The target is a DUF4157 domain-containing protein from the bacterial family Marinilabiliaceae, and the sequence shown may be just one domain of it.

Target sequence: MRRIVIALFLLIAWFSNSSVKGQTPENWDFPEKYDSLVVFLADSLDDIRDVNIKVKEKRIGTTMAMRPSFFSFFKKPEKRTYVLCINNKADFSGVLFRDVPHEARVGLLAHELMHVRDYQSRGFGGLVERGWQYLSKRGKHKFEHEIDQMVIDAGFGFYLYYWSAYVLEESDVDEKYREFKRRVYMKPKTILTELNTLGELEVM

The starting design, an 83-residue minibinder: SLPEAMVPIMMRMIEILREYYEERKRERGGGGDFDPDERDLDRTLNAPLDPDDPENLWDQLQYALEVDAYQSDDDYPDYFANL

Here is the predicted structure of the unmutated complex.
């Protein structure tokens, strides 16, 4: 009896600390319609499975944005909550997530999840540093290229290519918005060059 | 506390962005012929600032910075140098 109770306790404690693969992470509060997308990404991102993520649909300036909540700036990384905002502005100058092709959705969400991974490595001063970088053209470029490199290094480089190519080359986004995306984020050719450097492009 | 100290900083940042936005509006002759994103920026920057609601101040600031980033060519570090 005592050994069975101990084994059950250890099993319960194990499941309380992490979700198993093939399931959505318990602390990622996503609408059920995203379950397959979330499972696909989360199965490769064990280091952030236990992070608290909320999803809100609201008017924002981009397609999707991952941010620490205000009070999370003053918390230990494991206590933070991140808010994934999904733009619902019907007359938005860019593209809405519901209109993004599947492979590009994977790339975009992977990019936002790499923001979480980046923030998790940072204390208060590191979060402020990222906020400061975002205030200049050069800082935005550096910051978002580092995130895009993390997406590639995490194994989602082809999905990031599809997202970048969709926004910059296929979509009907406003030209002012397209030029912003072209200036700040990795371009499709840059992503392919990085994939080739990592040996992820096969020549047949 | 550090959260309490951040509230007036966020409020001042929003006020500075509003001042620059209003100047750009005057340079265009003050007409309300804006695209939908610029109209939402105008609404956000002119919304009341509530020091007792720091999450909303955070949301206002983030939205203003996001939309203004592709509506203008300005770099902001000099705007905020005196915070």

The site on the target includes an aromatic patch (Phe70, Phe71, Phe73, Phe74), a largely basic stretch of strand and loop from Lys58 to Arg67, and a neighbouring loop bearing Lys89 and Ser93. Leu135, Lys137, Tyr177 and Phe180 contribute further helical surface.

All structures and binding effects described here are computed, not measured. Each round makes substitutions in the template, the best design so far, and is judged against it.

## Round 1: L2R + Q62N + D75Y

What L2R + Q62N + D75Y produces is predicted binding much like that of the starting template. Binder Leu2 lies against target Phe74 and Phe124, whereas arginine only grazes Phe74. Asn62 keeps glutamine's contact with target Arg67. Tyr75 rests on target Ser136 and Lys137 but lacks aspartate's hydrogen bond to the Lys137 backbone. The effects may be small or may cancel, and none of the substitutions is kept.

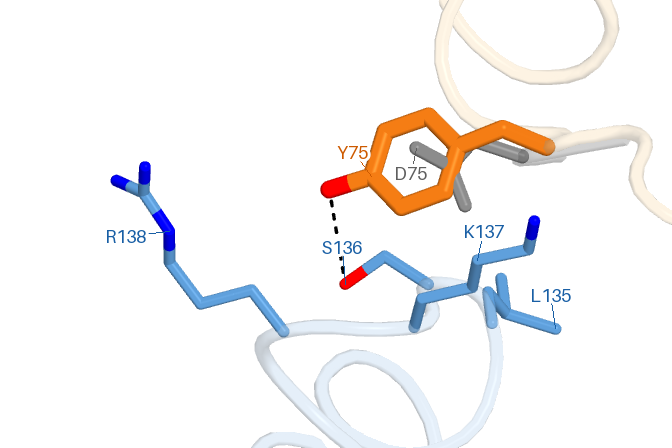
D75Y beside target Leu135, Ser136, Lys137 and Arg138, with the old side chain gray, the new one orange and target residues blue. Here and below, any dashes link polar atoms that lie close in one sampled model; the text counts only contacts that most of the models share.

## Round 2: D40E

The binder with D40E should bind about as avidly as the template. Asp40, in the binder's second helix, forms salt bridges with target Arg59 and Lys89. The longer glutamate touches both but pairs only with Arg59. Either acid appears to suit this basic spot, and aspartate stays.

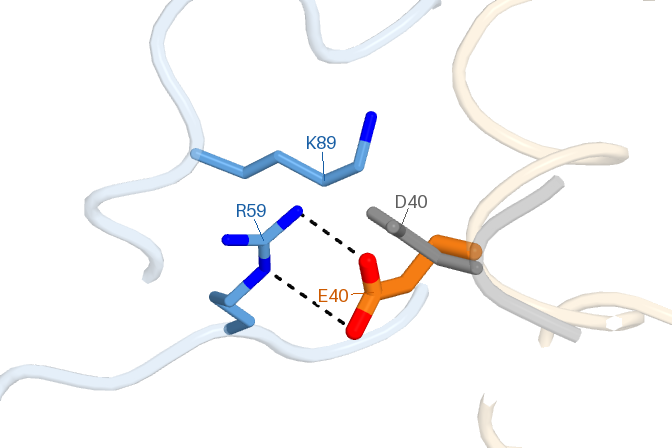
D40E with target Arg59 and Lys89.

## Round 3: E66D

Should E66D be made, recognition is predicted to continue essentially unaltered. Glu66, in the binder's third helix, hydrogen-bonds to the backbone of target Gly61 and pairs with Arg67. The shorter aspartate loses both bonds, yet still touches Gly61 and finds a hydrogen bond to target Tyr134, which may compensate. The template retains glutamate.

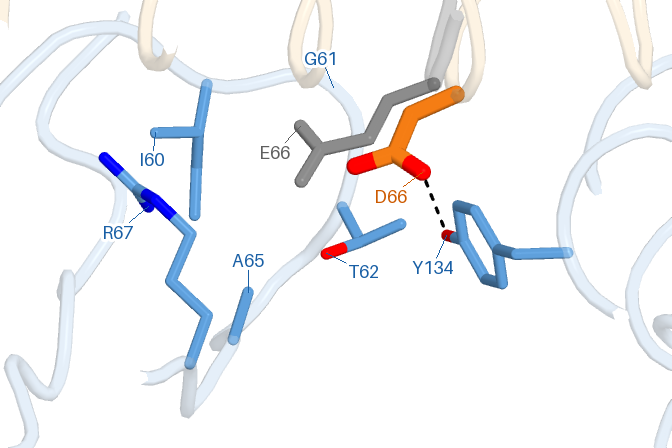
E66D among target Ile60, Gly61, Thr62, Arg67 and Tyr134.

## Round 4: E55Y + E66T + F80Q

What E55Y + E66T + F80Q produces is far weaker predicted binding. In the template, binder Glu55 hydrogen-bonds to the backbone of target Phe70, Glu66 engages Gly61 and Arg67, and Phe80 covers Leu135. The variant cannot be placed reliably on the target, so its contacts are unknown. Removing two acids and a hydrophobic ring disturbs separate parts of the interface, and no single substitution can be blamed. The set is discarded.

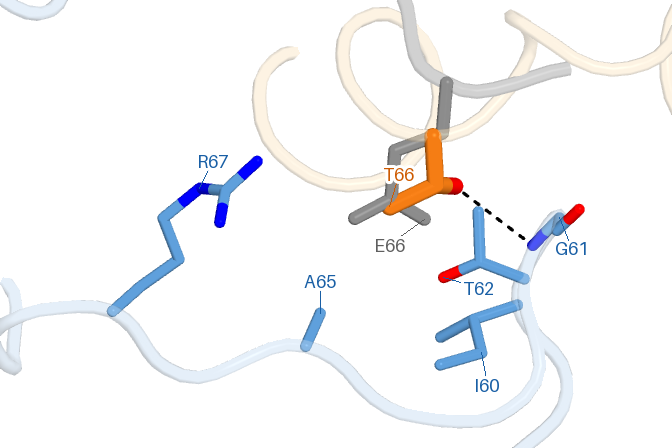
E66T near target Ile60, Gly61, Thr62 and Arg67.

## Round 5: L2M + E66Y + Y70A

The binder with L2M + E66Y + Y70A should bind far less avidly than the template. Met2 keeps target Phe74 but loses Phe124. Tyr66 touches target Gly61 without glutamate's polar bonds, and Ala70 merely brushes Lys176 where tyrosine lay against Tyr177 and Phe180. The binder shifts, and its Asp37 loses the salt bridge to target Lys89. The missing ring at 70 is a plausible contributor, though not tested alone. The template stands.

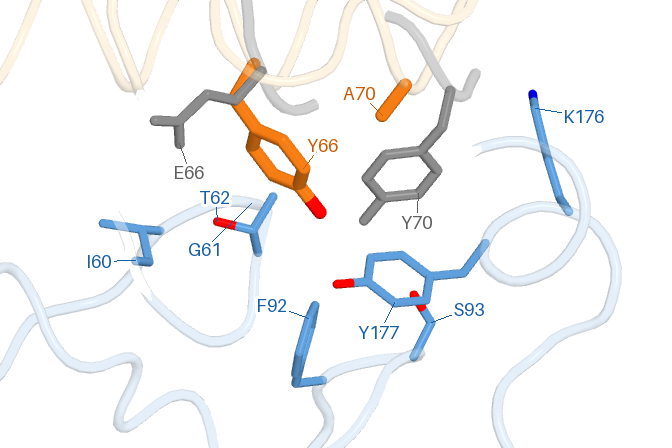
E66Y and Y70A with target Gly61, Phe92, Ser93, Lys176 and Tyr177.

## Round 6: Q62F

Should Q62F be made, recognition is predicted to improve. Both side chains at this third-helix position lie against target Arg67, but an aromatic face can offer arginine a broader surface and a cation–π attraction, which may explain the gain. Elsewhere, binder Pro3 reaches target Phe70 and Phe71, while binder Asp73 loses its salt bridge to Lys137. Phe62 enters the template.

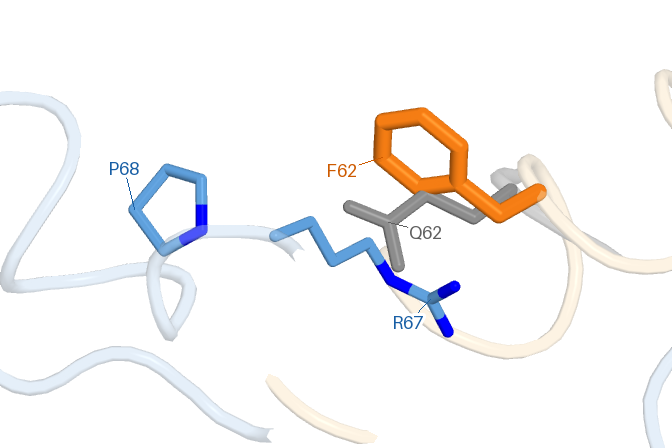
Q62F beside target Arg67 and Pro68.

## Round 7: L2F + E66P + Y76F

What L2F + E66P + Y76F produces is weaker predicted binding. Phe2 preserves leucine's contacts with target Phe74 and Phe124, and Phe76 preserves tyrosine's packing and backbone hydrogen bond with Leu135. Pro66, however, gives up Gly61 and Arg67, scarcely reaching target Tyr134 and Lys140, and the binder moves. Proline lacks the amide hydrogen a helix needs, making it the likeliest cause, although this is not isolated. Nothing is carried forward.

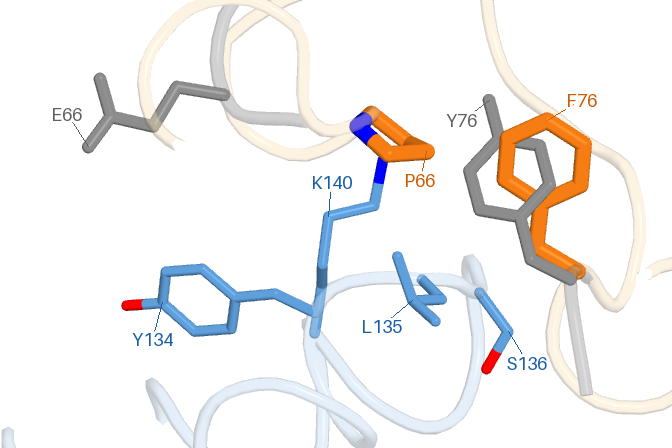
E66P and Y76F near target Tyr134, Leu135, Ser136 and Lys140, with the old binder laid onto the new pose.

## Round 8: M6F

The binder with M6F should bind about as avidly as the template. Met6, in the binder's first helix, meets target Phe70 and Phe74, and phenylalanine adds Phe73. Flexible methionine may already fit this aromatic patch well enough, and it stays.

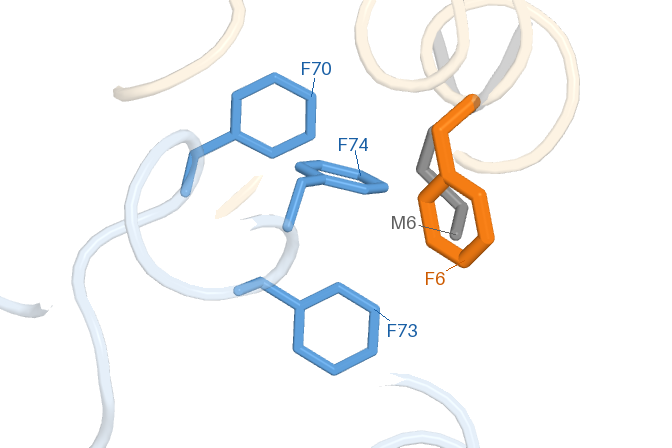
M6F against target Phe70, Phe73 and Phe74.

## Round 9: Y20H + Y21F + Y70W

Should Y20H + Y21F + Y70W be made, recognition is predicted to improve. Binder positions 20 and 21 make no lasting target contact before or after. Trp70 retains tyrosine's packing on target Tyr177 and Phe180, extends to Ser93 and Lys176, and hydrogen-bonds to the Gly61 backbone. Its larger ring system, with an NH donor, seems to bridge these segments and is the probable source of the gain, though effects of the other substitutions cannot be excluded. All three join the template.

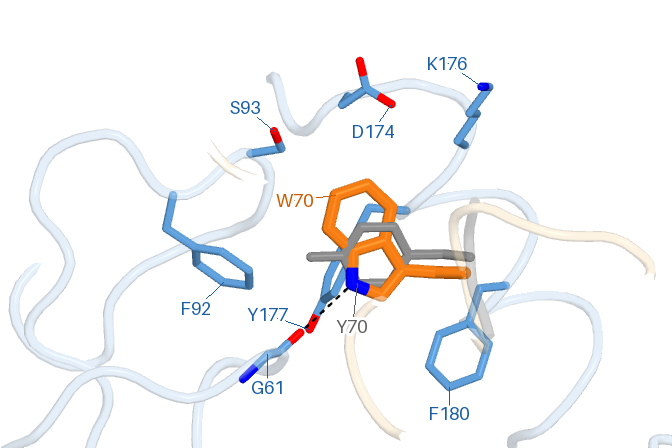
Y70W among target Gly61, Ser93, Lys176, Tyr177 and Phe180.

## Round 10: Y63A

What Y63A produces is weaker predicted binding. Binder Tyr63 spreads across the target loop formed by Arg59, Ile60 and Gly61, while alanine hardly reaches Arg59. Hydrogen bonds from binder Thr44 to target Arg59 and from binder Asp75 to target Lys137 also disappear. The broad side chain appears to help seat the binder, and tyrosine is retained.

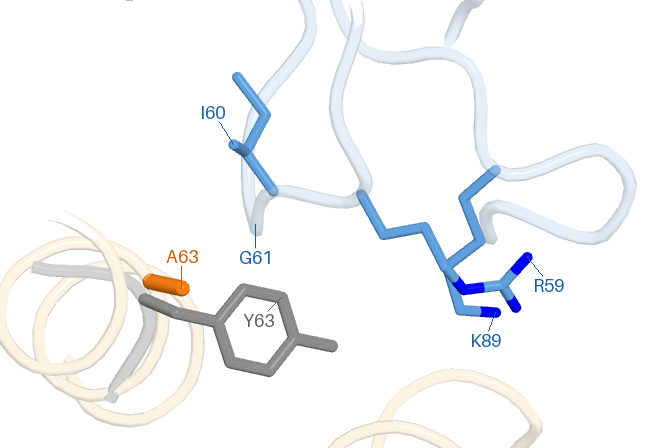
Y63A beside target Arg59, Ile60, Gly61 and Lys89.

## Round 11: M6F

The binder with M6F, now made alongside Trp70, should bind about as avidly as the template. Met6 here already touches target Phe70, Phe73 and Phe74, and the ring adds Phe124. The wider contact brings no evident predicted benefit, so methionine remains.

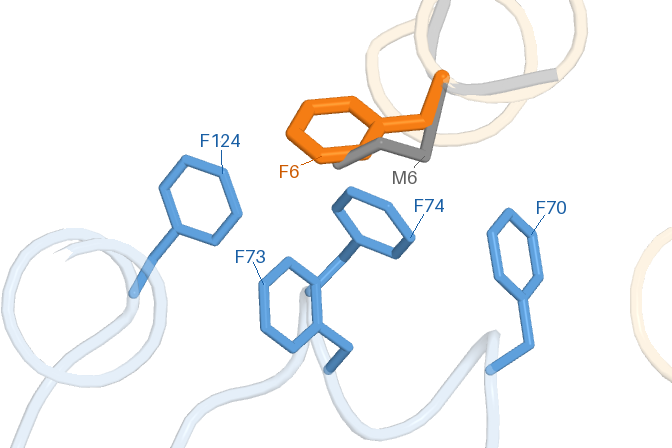
M6F with target Phe70, Phe73, Phe74 and Phe124.

## Round 12: D73S

Should D73S be made, recognition is expected to continue much as before. Asp73, in a binder loop, hydrogen-bonds through its backbone to target Lys137, whereas serine holds no persistent contact. That bond apparently contributes little. The template is unchanged.

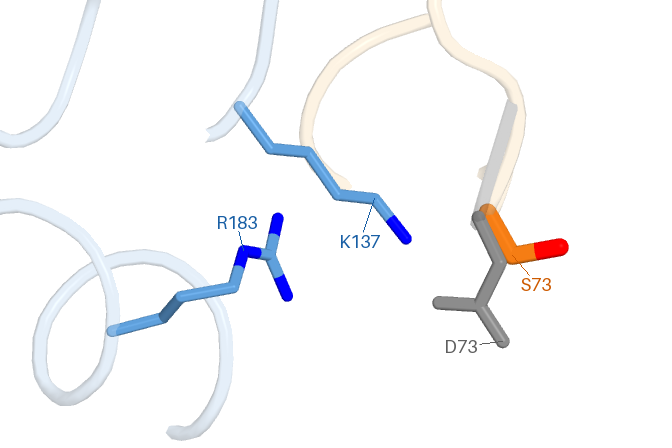
D73S near target Lys137 and Arg183.

## Round 13: D73G

What D73G produces is essentially unaltered predicted binding. Glycine likewise loses the bond to target Lys137, and removes the side chain altogether. Together with serine, it suggests that this loop position needs neither charge nor bulk. Aspartate stays.

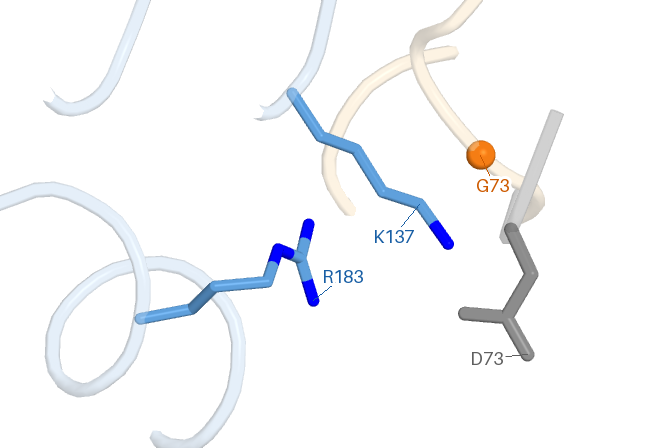
D73G near target Lys137 and Arg183.

## Round 14: M6F + N46Q + N82G

The binder with M6F + N46Q + N82G should bind about as avidly as the template. Phe6 meets the same target rings as methionine: Phe70, Phe73 and Phe74. Binder positions 46, in the second helix, and 82, near the C-terminus, have no stable target contact in either form, consistent with the outcome. None is adopted.

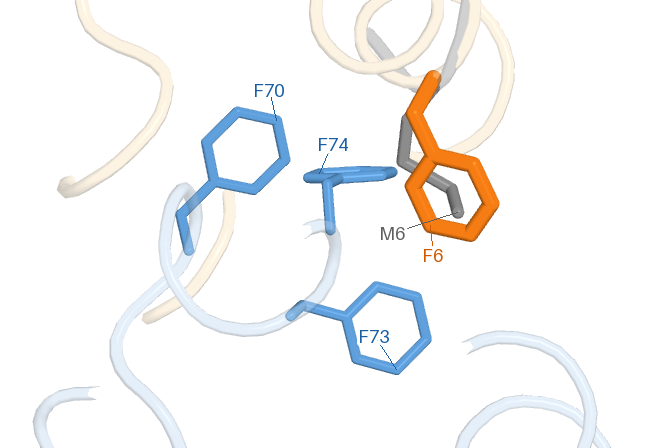
M6F beside target Phe70, Phe73 and Phe74.

## Round 15: Y79L

Should Y79L be made, predicted recognition stays about the same. Neither side chain at this position in the binder's fourth helix steadily engages the target. Elsewhere, binder Asp73 regains its salt bridge to target Lys137 and binder Met13 loses touch with Leu135, with no apparent net effect. Tyrosine is kept.

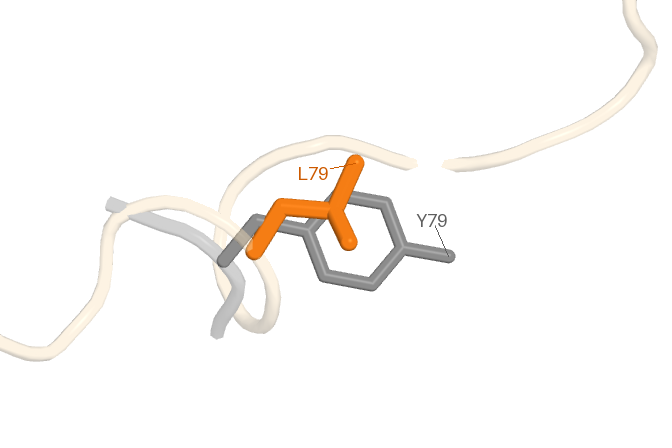
Y79L, with no target residue close enough to be drawn.

## Round 16: D74E

What D74E produces is practically unaltered predicted binding. Aspartate and glutamate in this binder loop both only skim target Lys137, so the longer acid finds no new partner. The template remains as it is.

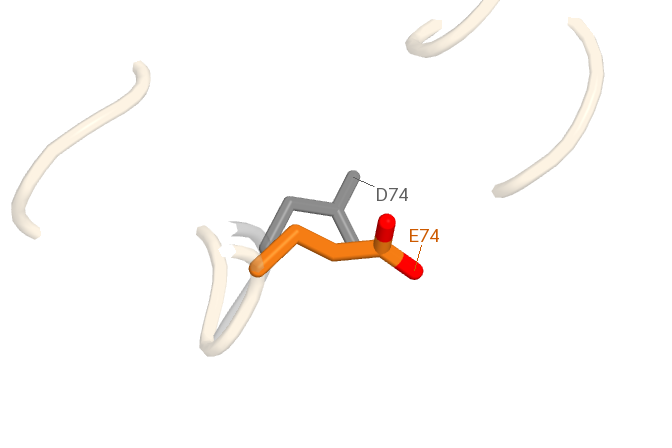
D74E, with no target residue near enough to be drawn.

## What the target wants

The best design comes from round 9. It carries Y20H + Y21F + Q62F + Y70W and is predicted to bind better than the start, with a confidently modelled interface.

Final sequence: SLPEAMVPIMMRMIEILREHFEERKRERGGGGDFDPDERDLDRTLNAPLDPDDPENLWDQLFYALEVDAWQSDDDYPDYFANL

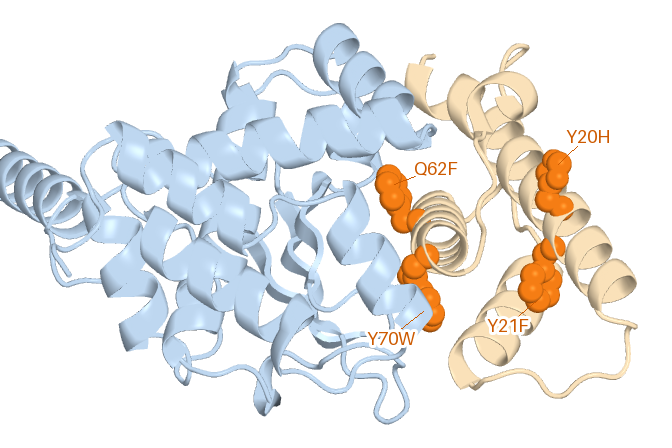
The final complex, with the target pale blue, the binder pale orange and side chains that differ from the start as orange spheres.

The predictions favor large aromatic side chains along the binder's third helix: Phe62 against target Arg67, Tyr63 across Arg59 to Gly61 and, less directly established, Trp70 between Gly61 and Tyr177 and Phe180. Between them, binder position 66 accepts either acid.

In the model, binder Leu2, Pro3, Met6, Met10, Pro54 and Trp58 cover the target's phenylalanine patch, while Met13, Leu65, Tyr76 and Phe80 surround target Leu135. Binder Asp37, Asp40 and Asp59 supply polar partners for target Ser93, Lys89, Lys58 and Arg67. Most of these positions are not tested individually. Phenylalanine at 6, glutamate at 40 and the substitutions tried at 73, 74 and 79 make little predicted difference.

The predictions argue against trimming Tyr63 to alanine. They also counsel caution with threonine, tyrosine or proline at 66, alanine at 70, tyrosine at 55 and glutamine at 80, although each of these appears only in combinations that are predicted to weaken binding.